The target is a DUF559 domain-containing protein from Candidatus Andersenbacteria.

Target sequence: MPYVYTRKDIQEIRSTLRKRMTVPELVFWTAVRDRKLKGYKFRRQYSVGRYVVDFYCSQARLGIEIDGESHFVDDQKEYDNVRGEYISALGIKVLRYTNEEIMKNLNGVLQDIGTHLP

Starting nanobody (VHH), numbered sequentially along the chain: EVQLVESGGGLVQAGESLRLSCAASGSTFEPLLMGWYRQPPGKQREGVAAILIDGDAGYAESVKGRFAISKANAKNTVYLQMNSLRPEDTAVYYCKVFVSGNGYWGQGTQVTVSS

All structures and binding effects described here are computed, not measured.

Round 1 puts glycine in place of both Ala50 and Leu52 in the binder's CDR2. Predicted affinity falls sharply relative to the parent sequence, here the starting design. In the parent, both residues rest against target Tyr86, and Leu52 also meets target Arg50. The variant cannot be placed reliably on the target. Lost nonpolar packing and a more flexible backbone are plausible causes.

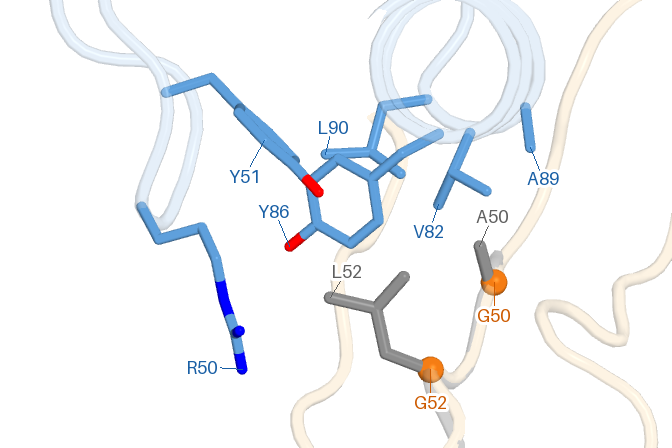
Glycine in place of Ala50 and Leu52, overlaid on the parent pose near target Arg50 and Tyr86, with old side chains gray, new ones orange and target residues blue. Here and below, any dashes link polar atoms that lie close in one sampled model; the description keeps to bonds found in a majority of the models.

Round 2 tests phenylalanine in place of Gly58 in CDR2, a heavy loser for predicted binding. Gly58 only grazes target Tyr86 and Leu90, and the variant has no dependable binding mode. A glycine with little contact need not mark an empty pocket: the backbone may lie too close to the target helix to admit a ring.

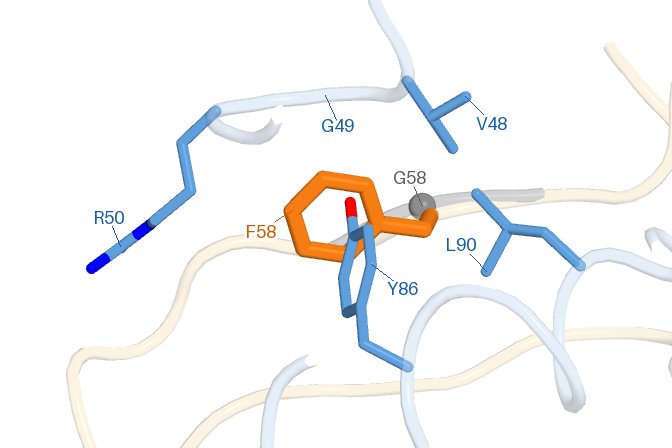
Phenylalanine in place of Gly58, overlaid on the parent pose near target Tyr86 and Leu90.

In round 3, with isoleucine in place of Leu32 in CDR1 and asparagine in place of Leu52, the binder is expected to bind much less tightly. Leu32 normally lies against target Glu78 and Val82, and Leu52 against target Arg50 and Tyr86. No convincing complex emerges. Altered branching at 32 or a polar amide at 52 could each spoil the packing.

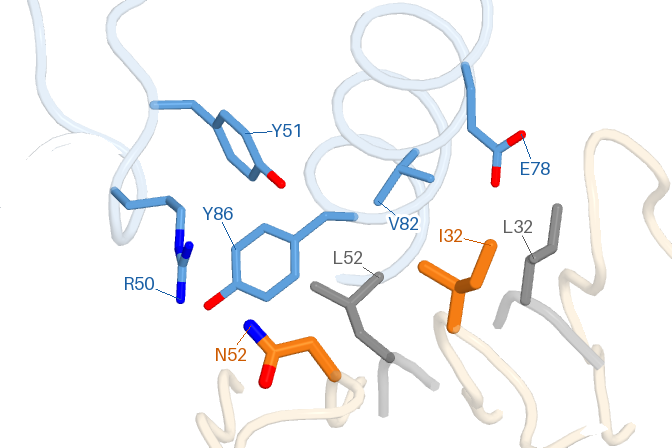
Isoleucine in place of Leu32 and asparagine in place of Leu52, with target Arg50, Glu78, Val82 and Tyr86.

For round 4, methionine in place of Gly58, the model indicates severely impaired binding. The glycine's light contact with target Tyr86 and Leu90 gives way to an uncertain pose. Methionine is far more adaptable than phenylalanine, so flexibility apparently cannot offset the added volume.

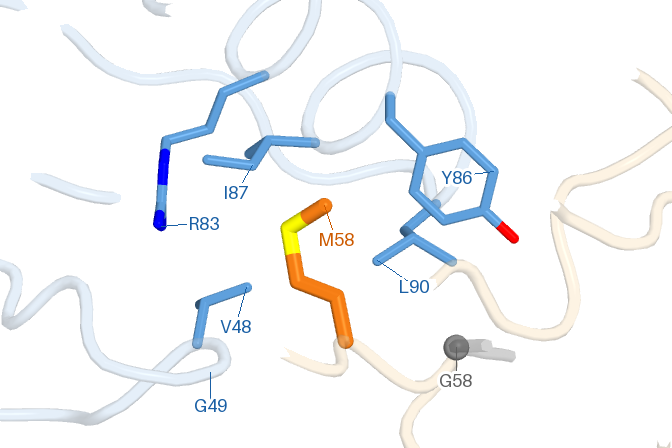
Methionine in place of Gly58, with target Tyr86, Ile87 and Leu90.

The round 5 variant, with tyrosine in place of Ala50, shows greatly reduced predicted binding. The alanine methyl group sits against target Tyr86, whereas the variant finds no reliable placement. A phenol ring is probably too large for this closely fitted site.

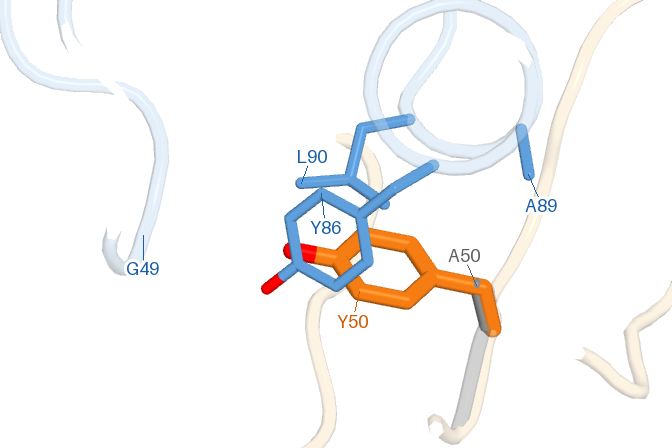
Tyrosine in place of Ala50, overlaid on the parent pose near target Tyr86, Ala89 and Leu90.

Round 6 combines tryptophan in place of Leu52 with threonine in place of Tyr59, both in CDR2. Predicted affinity is maintained, and the parent sequence is kept. Trp52 retains packing with target Arg50 and Tyr86 and extends to Tyr51 and Val82, while residue 59 still only brushes target Leu90. Elsewhere, binder Glu46 gains a salt bridge to target Arg61 and binder Ala60 settles against Leu90, but binder Leu32 loses target Glu78. Position 52 thus accepts a large aromatic in this pairing, although the added contacts bring no evident benefit.

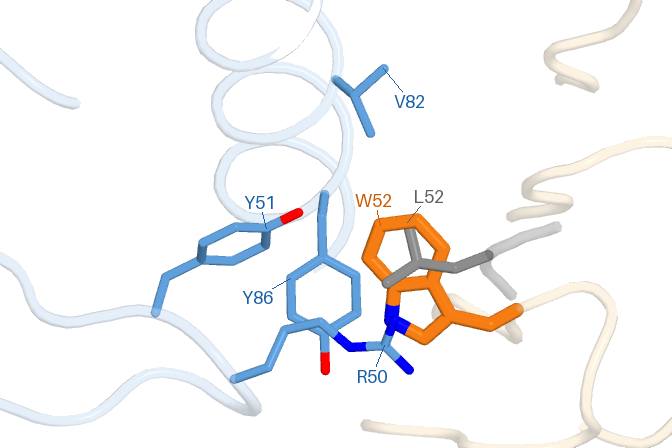
Tryptophan in place of Leu52, with target Arg50, Tyr51, Val82 and Tyr86.

Round 7 introduces alanine in place of Leu33 in CDR1 and phenylalanine in place of Asp56 in CDR2. The pair is a winner for predicted binding, and both changes enter the parent sequence. Leu33 packs against target Glu85 and Tyr86, whereas Ala33 scarcely reaches Val82 and Glu85. Phe56 gives up the aspartate's salt bridge to target Arg50 but still lies against that residue and adds Gly49 and Tyr86. Binder Leu52 also gains target Tyr51. A ring spanning the target's loop and helix may outweigh the lost charge pair, but neither change is tested alone.

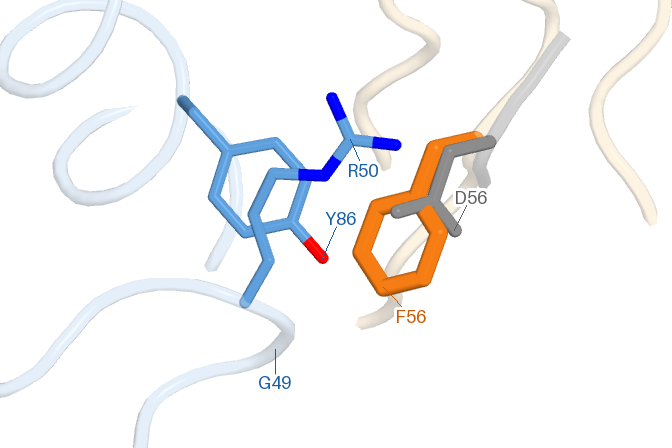
Phenylalanine in place of Asp56, with target Gly49, Arg50 and Tyr86.

In round 8, with serine in place of Leu32 and glycine in place of Leu52, the binder is expected to bind far less tightly. Between them, the parent's leucines cover target Glu78, Val82, Arg50, Tyr51 and Tyr86. Without them no trustworthy pose is found, consistent with a need for nonpolar bulk at one or both positions.

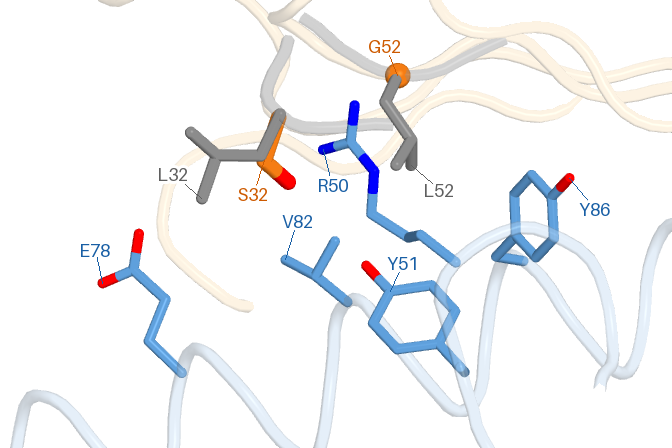
Serine in place of Leu32 and glycine in place of Leu52, overlaid on the parent pose near target Tyr51, Glu78, Val82 and Tyr86.

For round 9, asparagine in place of Gly58 with isoleucine in place of Tyr59, the computed result is strongly impaired binding. Both original residues skim target Leu90, with Gly58 also near Tyr86, and the variant's contacts cannot be assigned. The earlier single changes at 58 make asparagine the likelier cause, without excluding isoleucine.

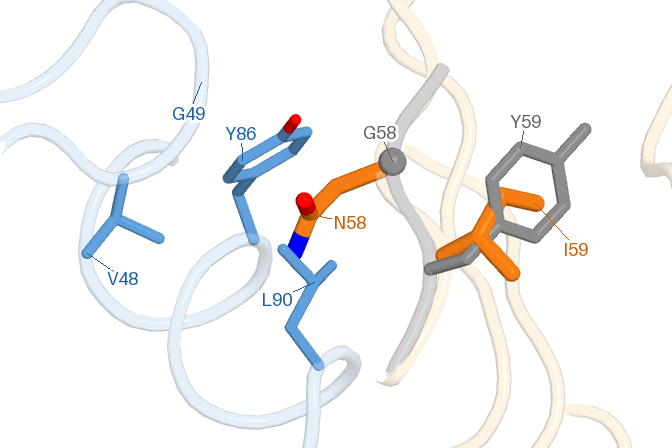
Asparagine in place of Gly58 and isoleucine in place of Tyr59, overlaid on the parent pose near target Tyr86 and Leu90.

The round 10 variant, carrying tryptophan in place of Ala50 and glutamate in place of Phe56, shows much weaker modelled binding. Both parent residues contact target Tyr86, and the variant has no well-defined pose. Tryptophan probably crowds that tyrosine, while glutamate, although complementary in charge to target Arg50, offers less nonpolar surface than phenylalanine. The two effects cannot be separated.

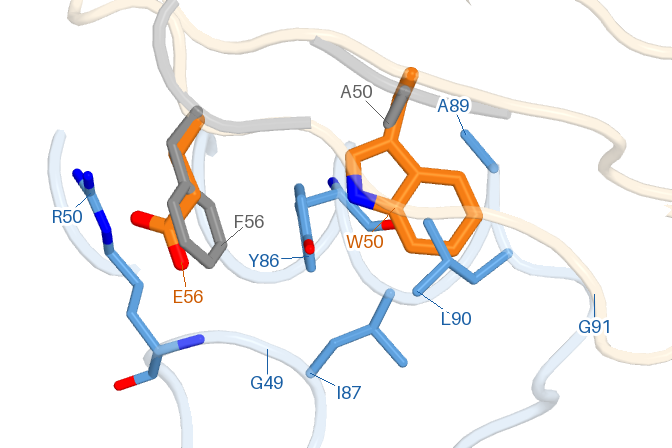
Tryptophan in place of Ala50 and glutamate in place of Phe56, overlaid on the parent pose near target Gly49, Arg50 and Tyr86.

Round 11 puts leucine in place of Gly35 in CDR1 and alanine in place of Gly58. Computed affinity drops steeply from that of the parent sequence. Gly35 lies just within reach of target Ala89, as Gly58 does of Tyr86 and Leu90, and the variant yields no credible complex. Either side chain might hold the helix away, so this round does not establish whether alanine alone would fit at 58.

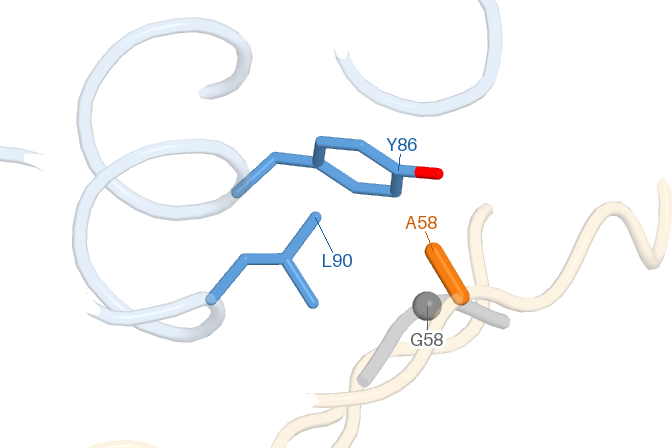
Alanine in place of Gly58, with target Tyr86 and Leu90.

Round 12 tests tyrosine in place of Asp54 in CDR2, a loser for predicted binding by a wide margin. Asp54 forms a salt bridge with target Arg50, whereas Tyr54 makes no persistent contact with the target. With binder Asp56 already replaced, the change leaves Arg50 without an acidic partner on the binder, which may explain the size of the loss.

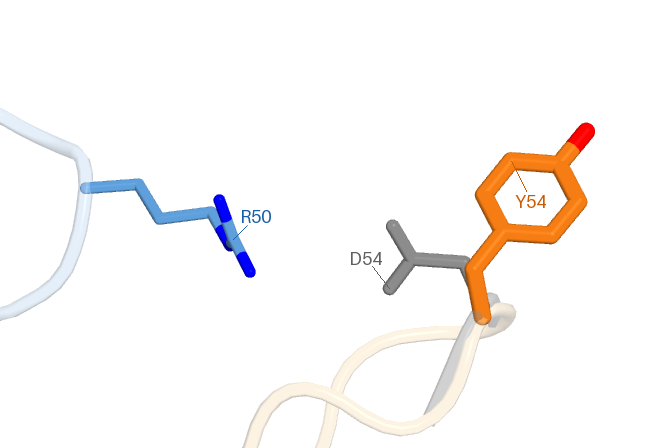
Tyrosine in place of Asp54, with target Arg50.

In round 13, with isoleucine in place of Leu52, the binder is expected to bind less tightly. Ile52 keeps contact with target Arg50 and Tyr86 but exchanges Tyr51 for Val82. Because these side chains are hydrophobic isomers, shape is the probable cause: branching nearer the backbone may limit the reach toward the target strand bearing Tyr51.

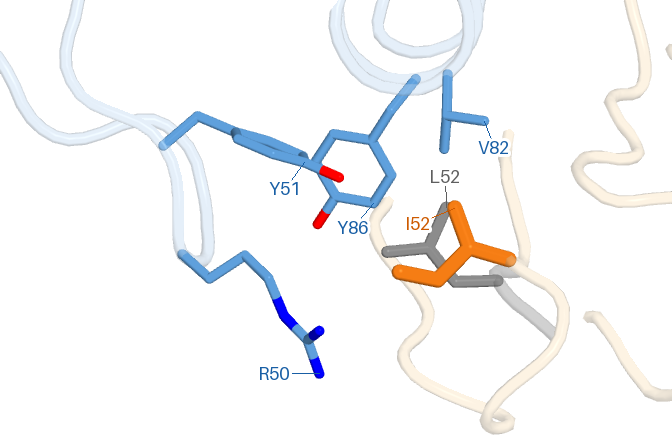
Isoleucine in place of Leu52, with target Arg50, Tyr51, Val82 and Tyr86.

For round 14, leucine in place of Phe56, the model indicates essentially unaltered binding, and phenylalanine is retained. Leu56 still lies against target Arg50 and Tyr86 but no longer reaches Gly49, and binder Leu52 loses its packing with Arg50. Aromaticity therefore seems dispensable at 56 when another sizeable hydrophobic group is present.

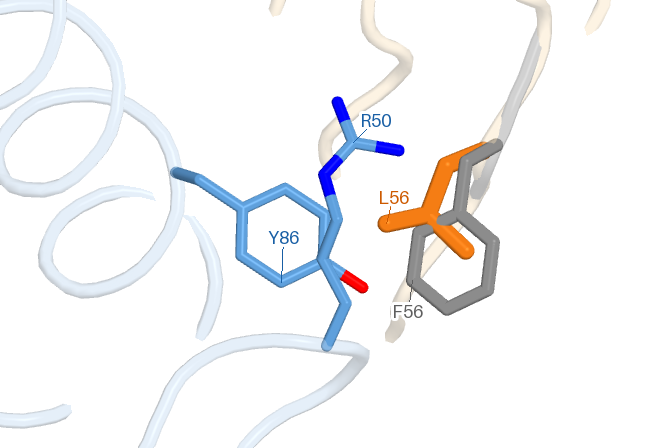
Leucine in place of Phe56, with the parent binder overlaid on the new pose near target Arg50 and Tyr86.

The round 15 variant, with leucine in place of Gly58, shows sharply reduced predicted binding. The glancing approach to target Tyr86 and Leu90 again gives way to an unreliable pose. As with phenylalanine and methionine, the likely problem is lack of room, although a backbone conformation that favors glycine could also contribute.

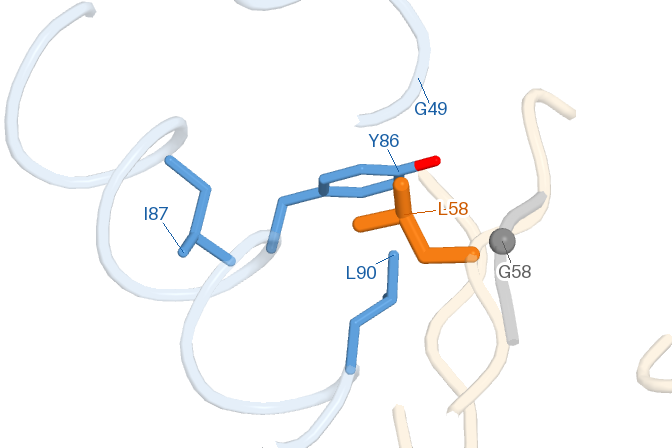
Leucine in place of Gly58, overlaid on the parent pose near target Tyr86, Ile87 and Leu90.

Round 16 puts tryptophan in place of Asp54, and predicted affinity decreases greatly relative to the parent sequence. The carboxylate that pairs with target Arg50 is removed, and the variant cannot be positioned with confidence. Aromatic rings can stack against arginine, but neither ring tried here appears to substitute for the charge.

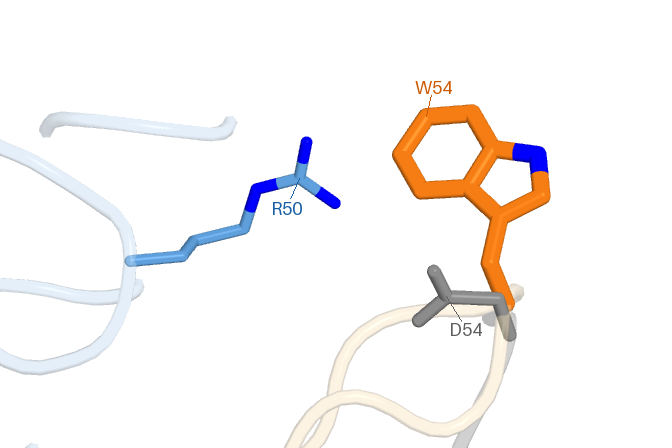
Tryptophan in place of Asp54, with target Arg50.

Round 17 tests tyrosine in place of Phe98 in CDR3. The change counts as neutral for predicted binding and is not carried forward. Tyr98 preserves packing against target Asn81, Val82 and Glu85, extends it to Glu78, and hydrogen bonds to Glu78 and Asn81. These bonds may do little more than repay the cost of removing water from the polar groups.

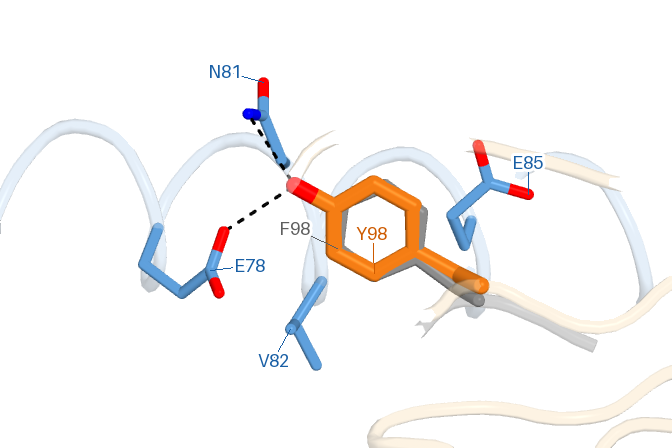
Tyrosine in place of Phe98, with target Glu78, Asn81, Val82 and Glu85.

In round 18, with arginine in place of Gly103 in CDR3, the binder is expected to bind more tightly, and the change joins the parent sequence. Gly103 has no lasting contact with the target. Arg103 lies along target Glu85, forms a salt bridge with it and hydrogen bonds to target Asn81. The long, positive side chain probably helps by reaching this acidic part of the helix without sacrificing existing contacts.

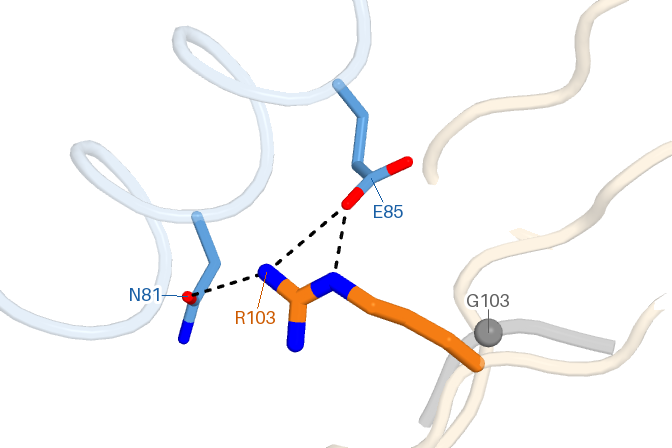
Arginine in place of Gly103, with target Asn81 and Glu85.

For round 19, glycine in place of Lys96 in CDR3, the prediction is severely impaired binding. The lysine's salt bridge to target Glu85 disappears, Gly96 makes no stable contact, and binder Arg103 loses its hydrogen bond to target Asn81. Arg103 apparently cannot stand in for Lys96, which may also help hold CDR3 in position.

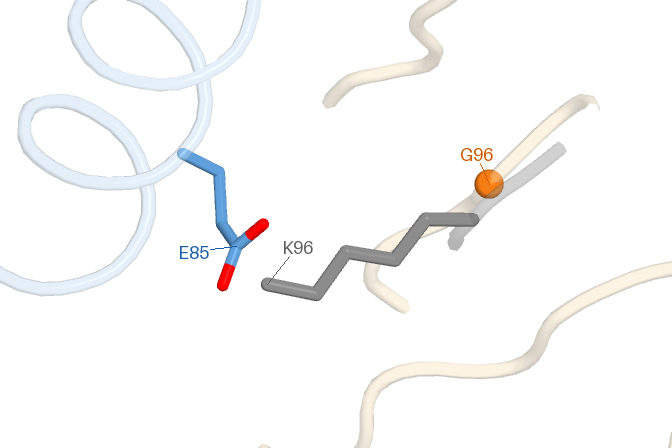
Glycine in place of Lys96, with target Glu85.

The best design is that of round 18, with alanine in place of Leu33, phenylalanine in place of Asp56 and arginine in place of Gly103. It is predicted to bind far better than the starting design, and its interface is modelled with confidence.

Final sequence: EVQLVESGGGLVQAGESLRLSCAASGSTFEPLAMGWYRQPPGKQREGVAAILIDGFAGYAESVKGRFAISKANAKNTVYLQMNSLRPEDTAVYYCKVFVSGNRYWGQGTQVTVSS

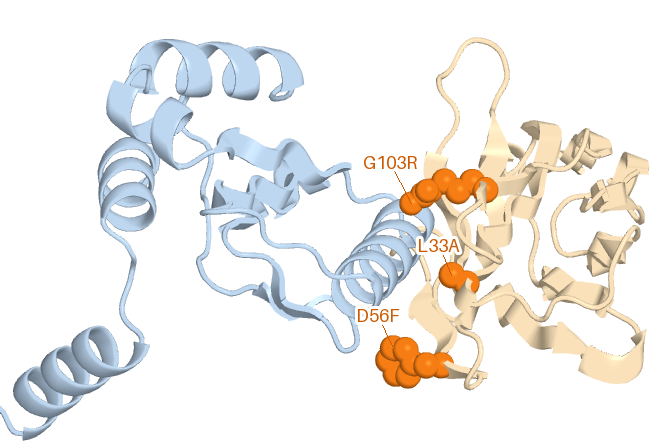
The final complex, with the target pale blue, the binder pale orange and side chains that differ from the start as orange spheres.

The predictions favor a binder that fits closely along the target helix from Glu78 to Leu90 and covers the neighboring Gly49, Arg50 and Tyr51. Around target Tyr86, they favor nonpolar binder residues of matched size: a small alanine at 50, leucine at 52 (tryptophan is tolerated in the one pairing tried), and phenylalanine or leucine at 56, alongside alanine at 33. Binder Leu32 and an aromatic ring at 98, either phenylalanine or tyrosine, cover the region around target Val82.

Complementary charges flank this patch, with binder Asp54 facing target Arg50, and binder Lys96 and Arg103 facing target Glu85. The framework also contributes through positions that no round changes: binder Tyr37 hydrogen bonds to target Ser88 and the Ala89 backbone, the backbones of binder Val48 and Ala49 bond to that of Ala89, and binder Ala60 rests on target Leu90.

The predictions disfavor replacing binder Gly58, placing a large ring at 50, using isoleucine at 52, and removing the charge at 54 or 96. Small or polar residues at 32 and 52, and bulk at 35, also appear unfavorable, although that evidence comes only from paired changes. Additional contacts do not by themselves ensure better predicted binding.